Fitting a nanobody to a helical HEAT repeat surface

This site posed a problem of mixed chemistry: aromatic and aliphatic side chains lay exposed on helices, bordered by acidic and basic groups. A binder had to cover the greasy part without stranding a charge or a hydrogen-bonding group. The target was a HEAT repeat domain-containing protein from Clostridia.

Target sequence: MPYANWRSVDDMAALRGVRPDMSREELFVVAYNARSGAARRIAVVYLDDPKITRSFALEDCDPMVRRGLARRLTDAKALQQLLEDSDGSVRKAAADTLAKLQQK

Starting nanobody: QVQLQESGGGLVQAGGSLRLSCAASGTIFSKYSYGWYRQAPGKQREWVAGIFISGLTLYADFVKGRFTISRDNAKNTVFLQMNSLKPEDTAVYYCNRRIIGRPPGDGPWGKGTQVTVSS

Predicted structure:
Amino acid sequence: MPYANWRSVDDMAALRGVRPDMSREELFVVAYNARSGAARRIAVVYLDDPKITRSFALEDCDPMVRRGLARRLTDAKALQQLLEDSDGSVRKAAADTLAKLQQK
Amino acid sequence: QVQLQESGGGLVQAGGSLRLSCAASGTIFSKYSYGWYRQAPGKQREWVAGIFISGLTLYADFVKGRFTISRDNAKNTVFLQMNSLKPEDTAVYYCNRRIIGRPPGDGPWGKGTQVTVSS
Repeated sequence: MPYANWRSVDDMAALRGVRPDMSREELFVVAYNARSGAARRIAVVYLDDPKITRSFALEDCDPMVRRGLARRLTDAKALQQLLEDSDGSVRKAAADTLAKLQQK
Repeated sequence: QVQLQESGGGLVQAGGSLRLSCAASGTIFSKYSYGWYRQAPGKQREWVAGIFISGLTLYADFVKGRFTISRDNAKNTVFLQMNSLKPEDTAVYYCNRRIIGRPPGDGPWGKGTQVTVSS
């Protein structure tokens, strides 16, 4: 069953797992529609696309998702924006990541 | 209060095109993501496409490059350009205001616009 049905996406992710061999479109459905932050983060990690990672790091409502994705960013402007995030653990992850990027 | 008004549906022959619009009012349009969903009779509502505040777009697998979601912040409007329409695309199309990570079923829905694709 494709994951196009957003109401069942969390049940399907729990039953089948969020797997790296899922198609990009299946991962899109999980990333966009899952209520589980862990499922969304895992899907974004498997998508492995800097534009997608940036958008979720900036826009996801769950600070645990933003924090986990901040550590994967290579975009200094996005990291600088996350220094002003409402959540302290997101601010710390962004600061740590930005420091690593500025060290050569 | 937030109101979403879909328009642009209609009857079209297979292979044809339609452009759907979703006008939002009572909200700061530019501060939210938006999605298009559809529901055929006797079926569950399914996700079609999403657009982020950043402008990033994502699509369900059945779209296969035929649809394009877009937004115009100056017009407080989300669009869905639908090309190469198939009878299987026959459904009521809904837009929904989103915060990523919150469930779409709890957000404001529009009334929908009917798309009917004849053979």

All structures and outcomes here were computed, with each design judged at its predicted interface, and none was measured. Numbering runs sequentially along each chain rather than by an antibody scheme, and residues are the nanobody's unless assigned to the target.

At the outset, framework W47 and CDR2 residues F52 and L58 covered the target's aromatic patch of F28, Y32 and F56. From CDR3, R98 met target Y32, while I100 lay against target Y32, F56 and D60 and paired backbones with target C61.

The first step, Y34→I/S54→F, was predicted to be strongly deleterious. In CDR1, residue 34 lost its backbone hydrogen bond to target Y32. In CDR2, F54 traded a hydrogen bond to target S55 for packing against target L58 and E59. Framework contacts with target N5 and W6 also went, and neither edit could be blamed alone.

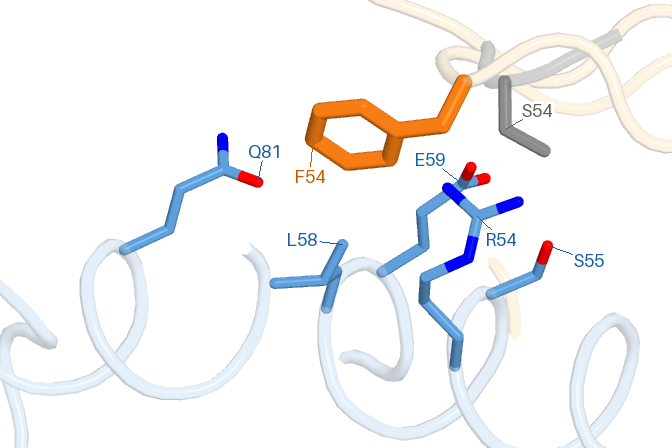
S54→F near target S55, L58 and E59, with the old side chain gray, the new one orange and target residues blue. Here and below, any dashes link polar atoms that lie close in one sampled model; the text goes by what most predictions agree on, which may be fewer bonds.

F52→L was predicted to boost binding. Leucine kept the ring's contacts with target Y32, F56 and E59, giving up only S55, so a smaller hydrophobe probably sat more comfortably there. This design became the current lead.

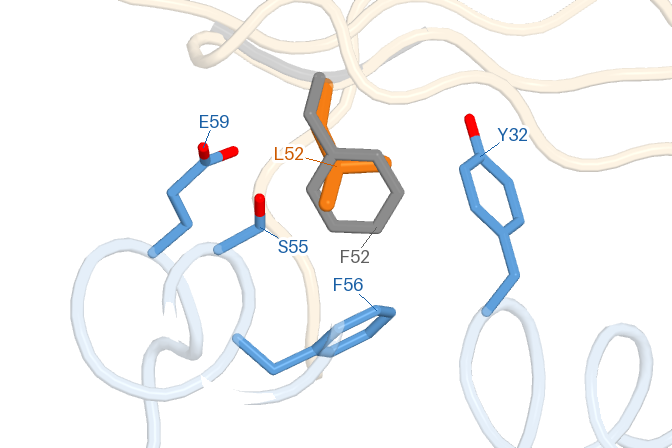
F52→L among target Y32, S55, F56 and E59.

The calculation favored S33→A/R102→D, and both were carried forward. In the lead, S33 of CDR1 had only grazed target E59, and R102 of CDR3 target C61; neither replacement made a lasting contact. The benefit may have been indirect, since D106 gained a salt bridge to target R7, although L58 slipped off target Y32.

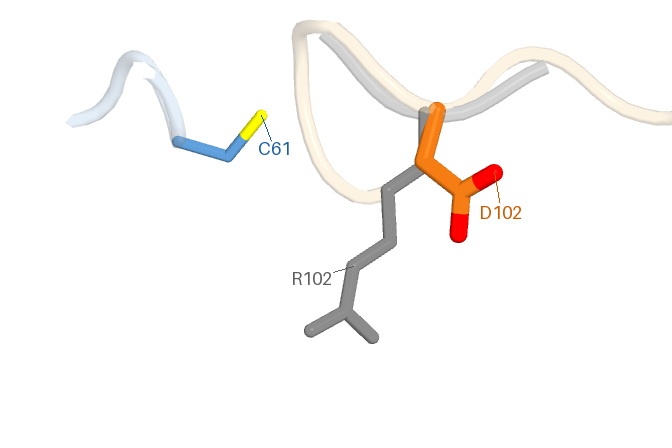
R102→D beside target C61.

L52→R/L58→Y/R98→T/I100→L gave a far poorer predicted binder. The model could not place it reliably, leaving no new contacts to read. All four original residues had touched the aromatic patch, so much of the core had changed at once.

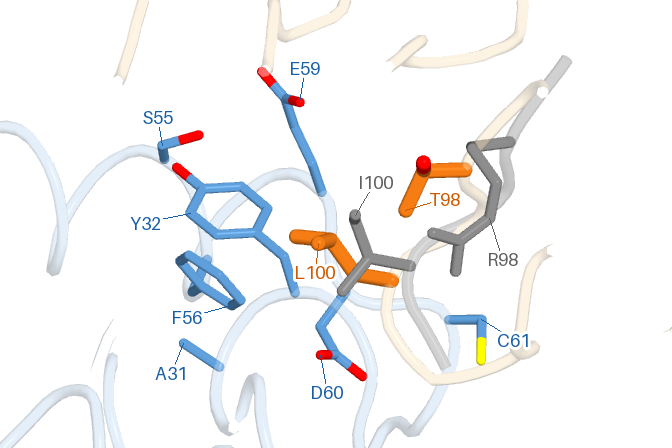
I100→L and R98→T near target Y32, F56, D60 and C61.

R98→F/D106→A, both in CDR3, was predicted to diminish binding sharply. F98 still lay against target Y32 but could not hydrogen-bond to its backbone, and A106 gave up the salt bridge to target R7. I100 also left target Y32. Losing both polar links may have unsettled the loop.

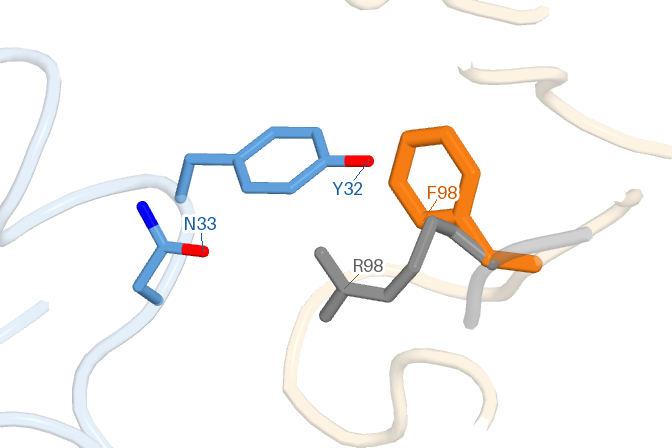
R98→F beside target Y32 and N33.

Next, L52→T/L58→F/G105→R/D106→E was heavily disfavored. T52 exchanged its aromatic neighbors for a hydrogen bond to target S55, and although F58 reached more of the target, W47 lost target F28. In CDR3, R105 brought positive charge close to target R35, while E106 failed to keep the bridge to target R7. Any of these could have contributed.

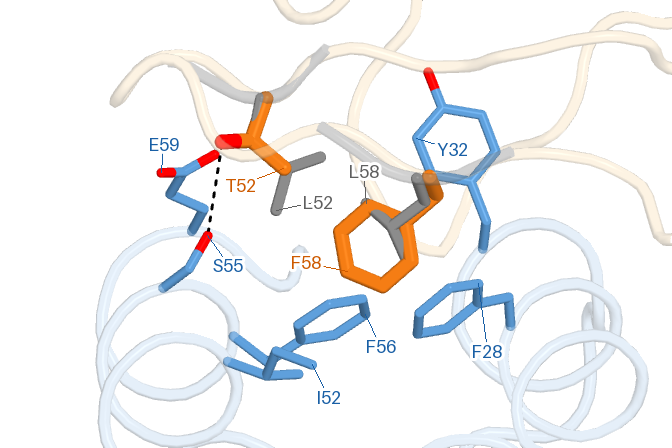
L58→F and L52→T near target F28, Y32, I52, S55 and F56.

I53→R/Y59→I/P104→I/D106→V was predicted to be neutral, and the lead stood. In CDR2, R53 added a salt bridge to target E59 and a hydrogen bond to the backbone of target L58, while residue 59 stayed marginal. Framework K64 paired with target E25. In CDR3, however, I104 lost target W6 and V106 lost target R7, so gains and losses may have cancelled.

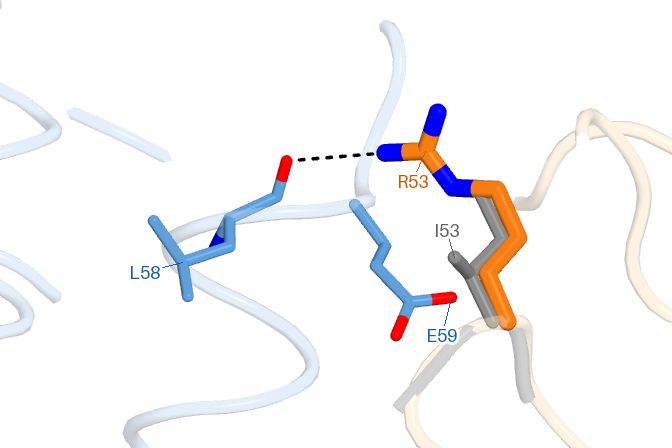
I53→R beside target L58 and E59.

The calculation strongly disfavored G35→A/G50→D/I51→L/L52→V and found no dependable pose for it. G35 of CDR1 had hydrogen-bonded through its backbone to target Y32, which G50 and I51 of CDR2 just brushed. Added bulk and charge beside that ring, or a shorter residue 52, were plausible causes.

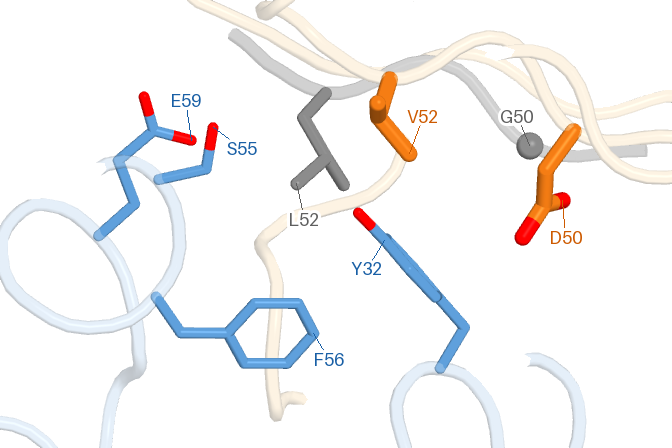
L52→V and G50→D near target Y32, S55, F56 and E59.

S54→A/T57→A/Y59→M/G105→D was predicted to be beneficial and became the current lead. A54 shed the serine's side-chain hydrogen bonds to target S55 and E59 but kept its backbone bond to E59. The other three new residues made little or no contact. Elsewhere, framework Y37 bonded to target R7, W47 reached target Y3 and L58 regained target Y32, suggesting a reseating that no single edit could claim.

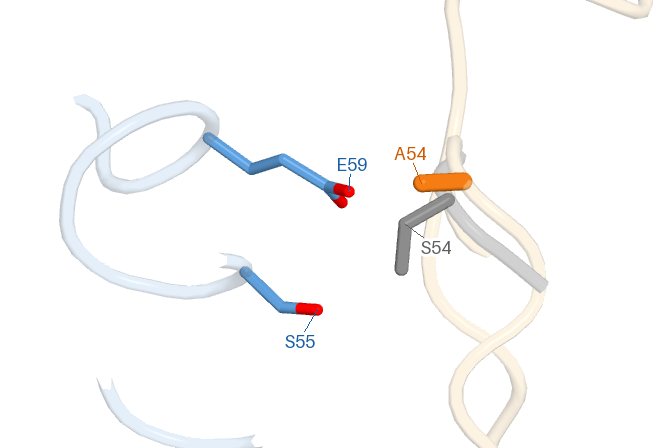
S54→A beside target S55 and E59.

R98→F/P104→L left predicted binding essentially unchanged and was not kept. F98 retained packing on target R7 and Y32, losing the backbone hydrogen bond but also removing a positive charge from beside R7. L104 let go of that arginine as Y37 packed against it. Phenylalanine at 98 was thus tolerable in this setting, where D106 remained.

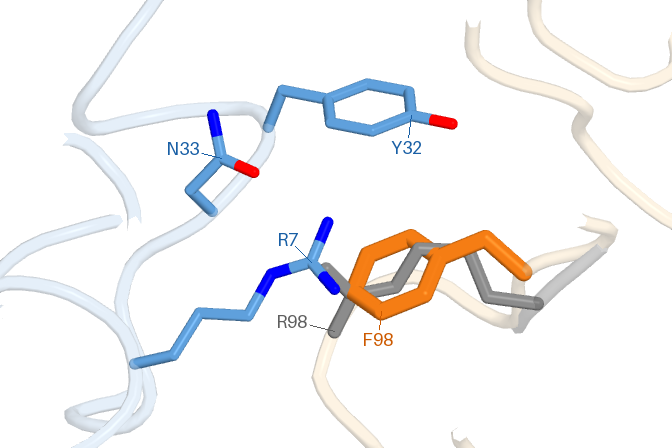
R98→F among target R7, Y32 and N33.

With L52→F/A54→D/M59→Y/D102→R, predicted binding fell steeply. Three edits restored starting residues: F52 touched target S55 again, while Y59 and R102 stayed peripheral. D54 bonded to target S55 but put a carboxylate near target E59, and the hydrogen bonds from G35 to target Y32 and Y37 to target R7 disappeared. Repulsion and the returning ring may both have hurt.

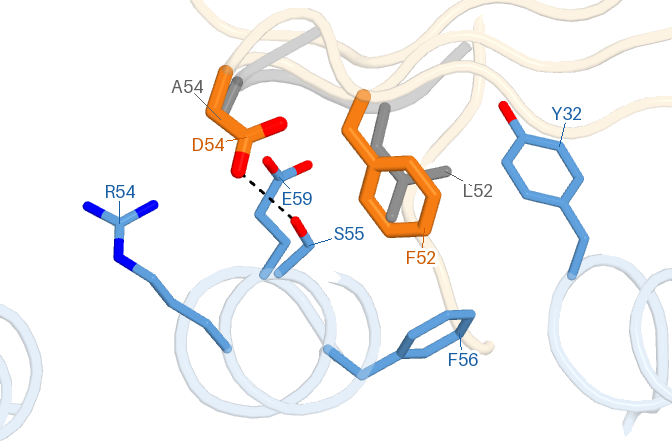
L52→F and A54→D near target Y32, S55, F56 and E59.

G50→R/L52→Q/I100→L/G101→D was predicted to be severely deleterious, and no trustworthy complex emerged. Besides altering two hydrophobic contacts, it put charges on glycines that had skimmed the target, G50 at Y32 and G101 at R40 and C61, perhaps where there was little room.

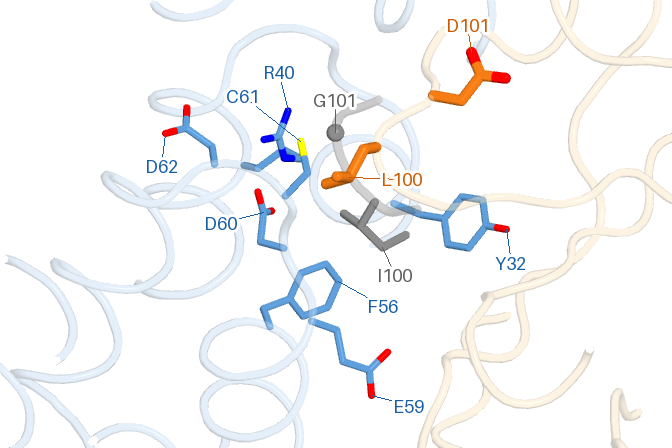
I100→L and G101→D, laid onto the earlier design's pose, near target Y32, R40, F56, D60 and C61.

I100→L alone made a much poorer predicted binder. Leucine kept all of isoleucine's partners and added target E59, so the local contacts did not explain the drop. Elsewhere, L52 lost target E59 and K64 its salt bridge to target E25, hinting that isoleucine's β-branched shape helped set the whole pose.

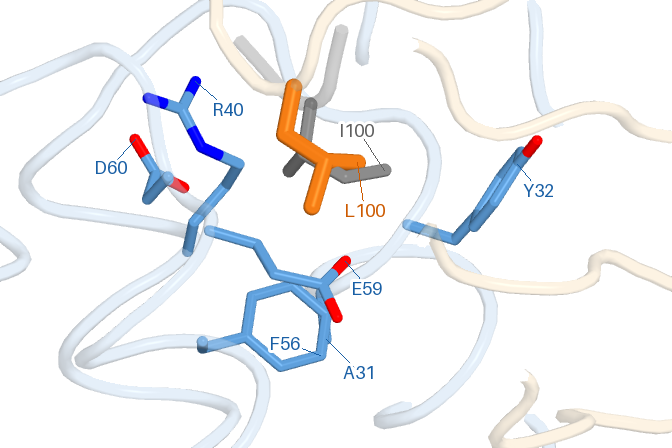
I100→L among target Y32, F56, E59 and D60.

D102→Y was disfavored by the calculation. The ring packed against target C61, which aspartate had hardly reached, but Y37 switched its hydrogen bond from target R7 to N33. The extra packing apparently did not pay for that shift or for the lost negative charge.

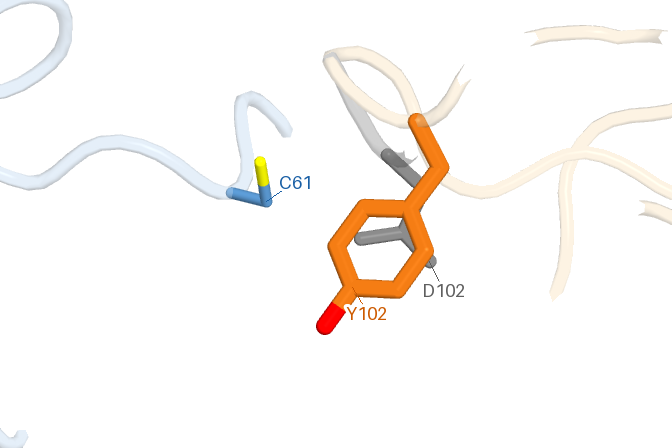
D102→Y beside target C61.

L58→T/G101→Q was predicted to diminish binding greatly, with no reliable placement. L58 had spanned target F28, Y32 and F56, which a short polar threonine would probably cover poorly, though replacing the CDR3 glycine could also have mattered.

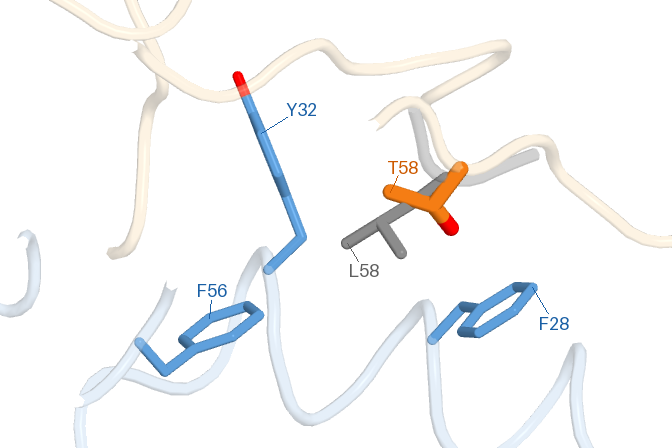
L58→T, laid onto the earlier design's pose, near target F28, Y32 and F56.

L52→A proved strongly deleterious in the calculation. Alanine lost target Y32 and F56 and only grazed target S55 and E59, while G35 lost its backbone bond to target Y32. A methyl group seemed too small to fill the space.

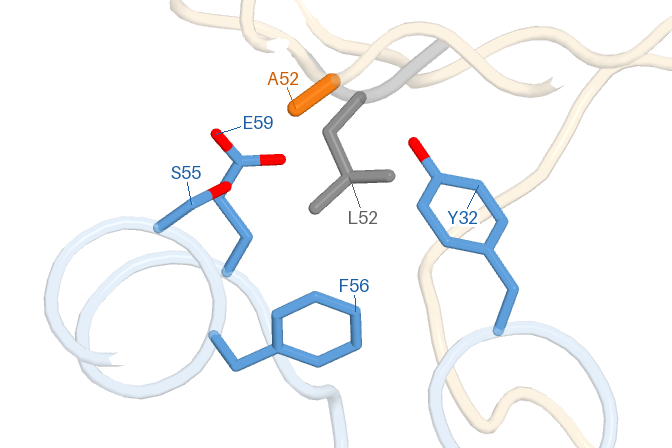
L52→A among target Y32, S55, F56 and E59.

The best design was therefore the lead from the ninth step, carrying S33→A/F52→L/S54→A/T57→A/Y59→M/R102→D/G105→D. It was a far better predicted binder than the start, with a confidently modelled interface.

Final nanobody: QVQLQESGGGLVQAGGSLRLSCAASGTIFSKYAYGWYRQAPGKQREWVAGILIAGLALMADFVKGRFTISRDNAKNTVFLQMNSLKPEDTAVYYCNRRIIGDPPDDGPWGKGTQVTVSS

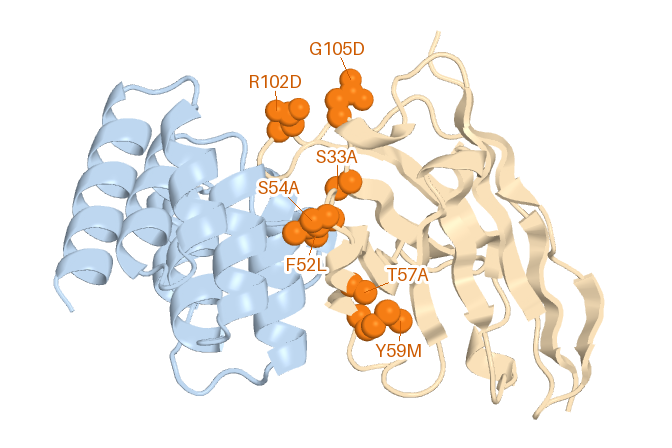
The final complex, with the target pale blue, the binder pale orange and side chains that differ from the start as orange spheres.

For this target, the predictions favor hydrophobic side chains of the right shape over its F28, Y32 and F56, supplied here by W47, L52, L58 and I100. Single edits made the clearest case: leucine beat phenylalanine and alanine at 52, and isoleucine beat leucine at 100. Backbone hydrogen bonds surrounded this core, from residues 34 and 35 to target Y32, 53 and 54 to target E59, and 100 to target C61. At the rim, the favored design paired D106 with target R7 and K64 with target E25, and had a small residue at 54 and aspartates at 102 and 105, although grouped edits blurred their separate worth. The predictions argue against tyrosine at 102 and, more tentatively, against polar residues at 52 or 58, bulk or negative charge at 54, positive charge at 105 and replacing the glycines at 35, 50 and 101.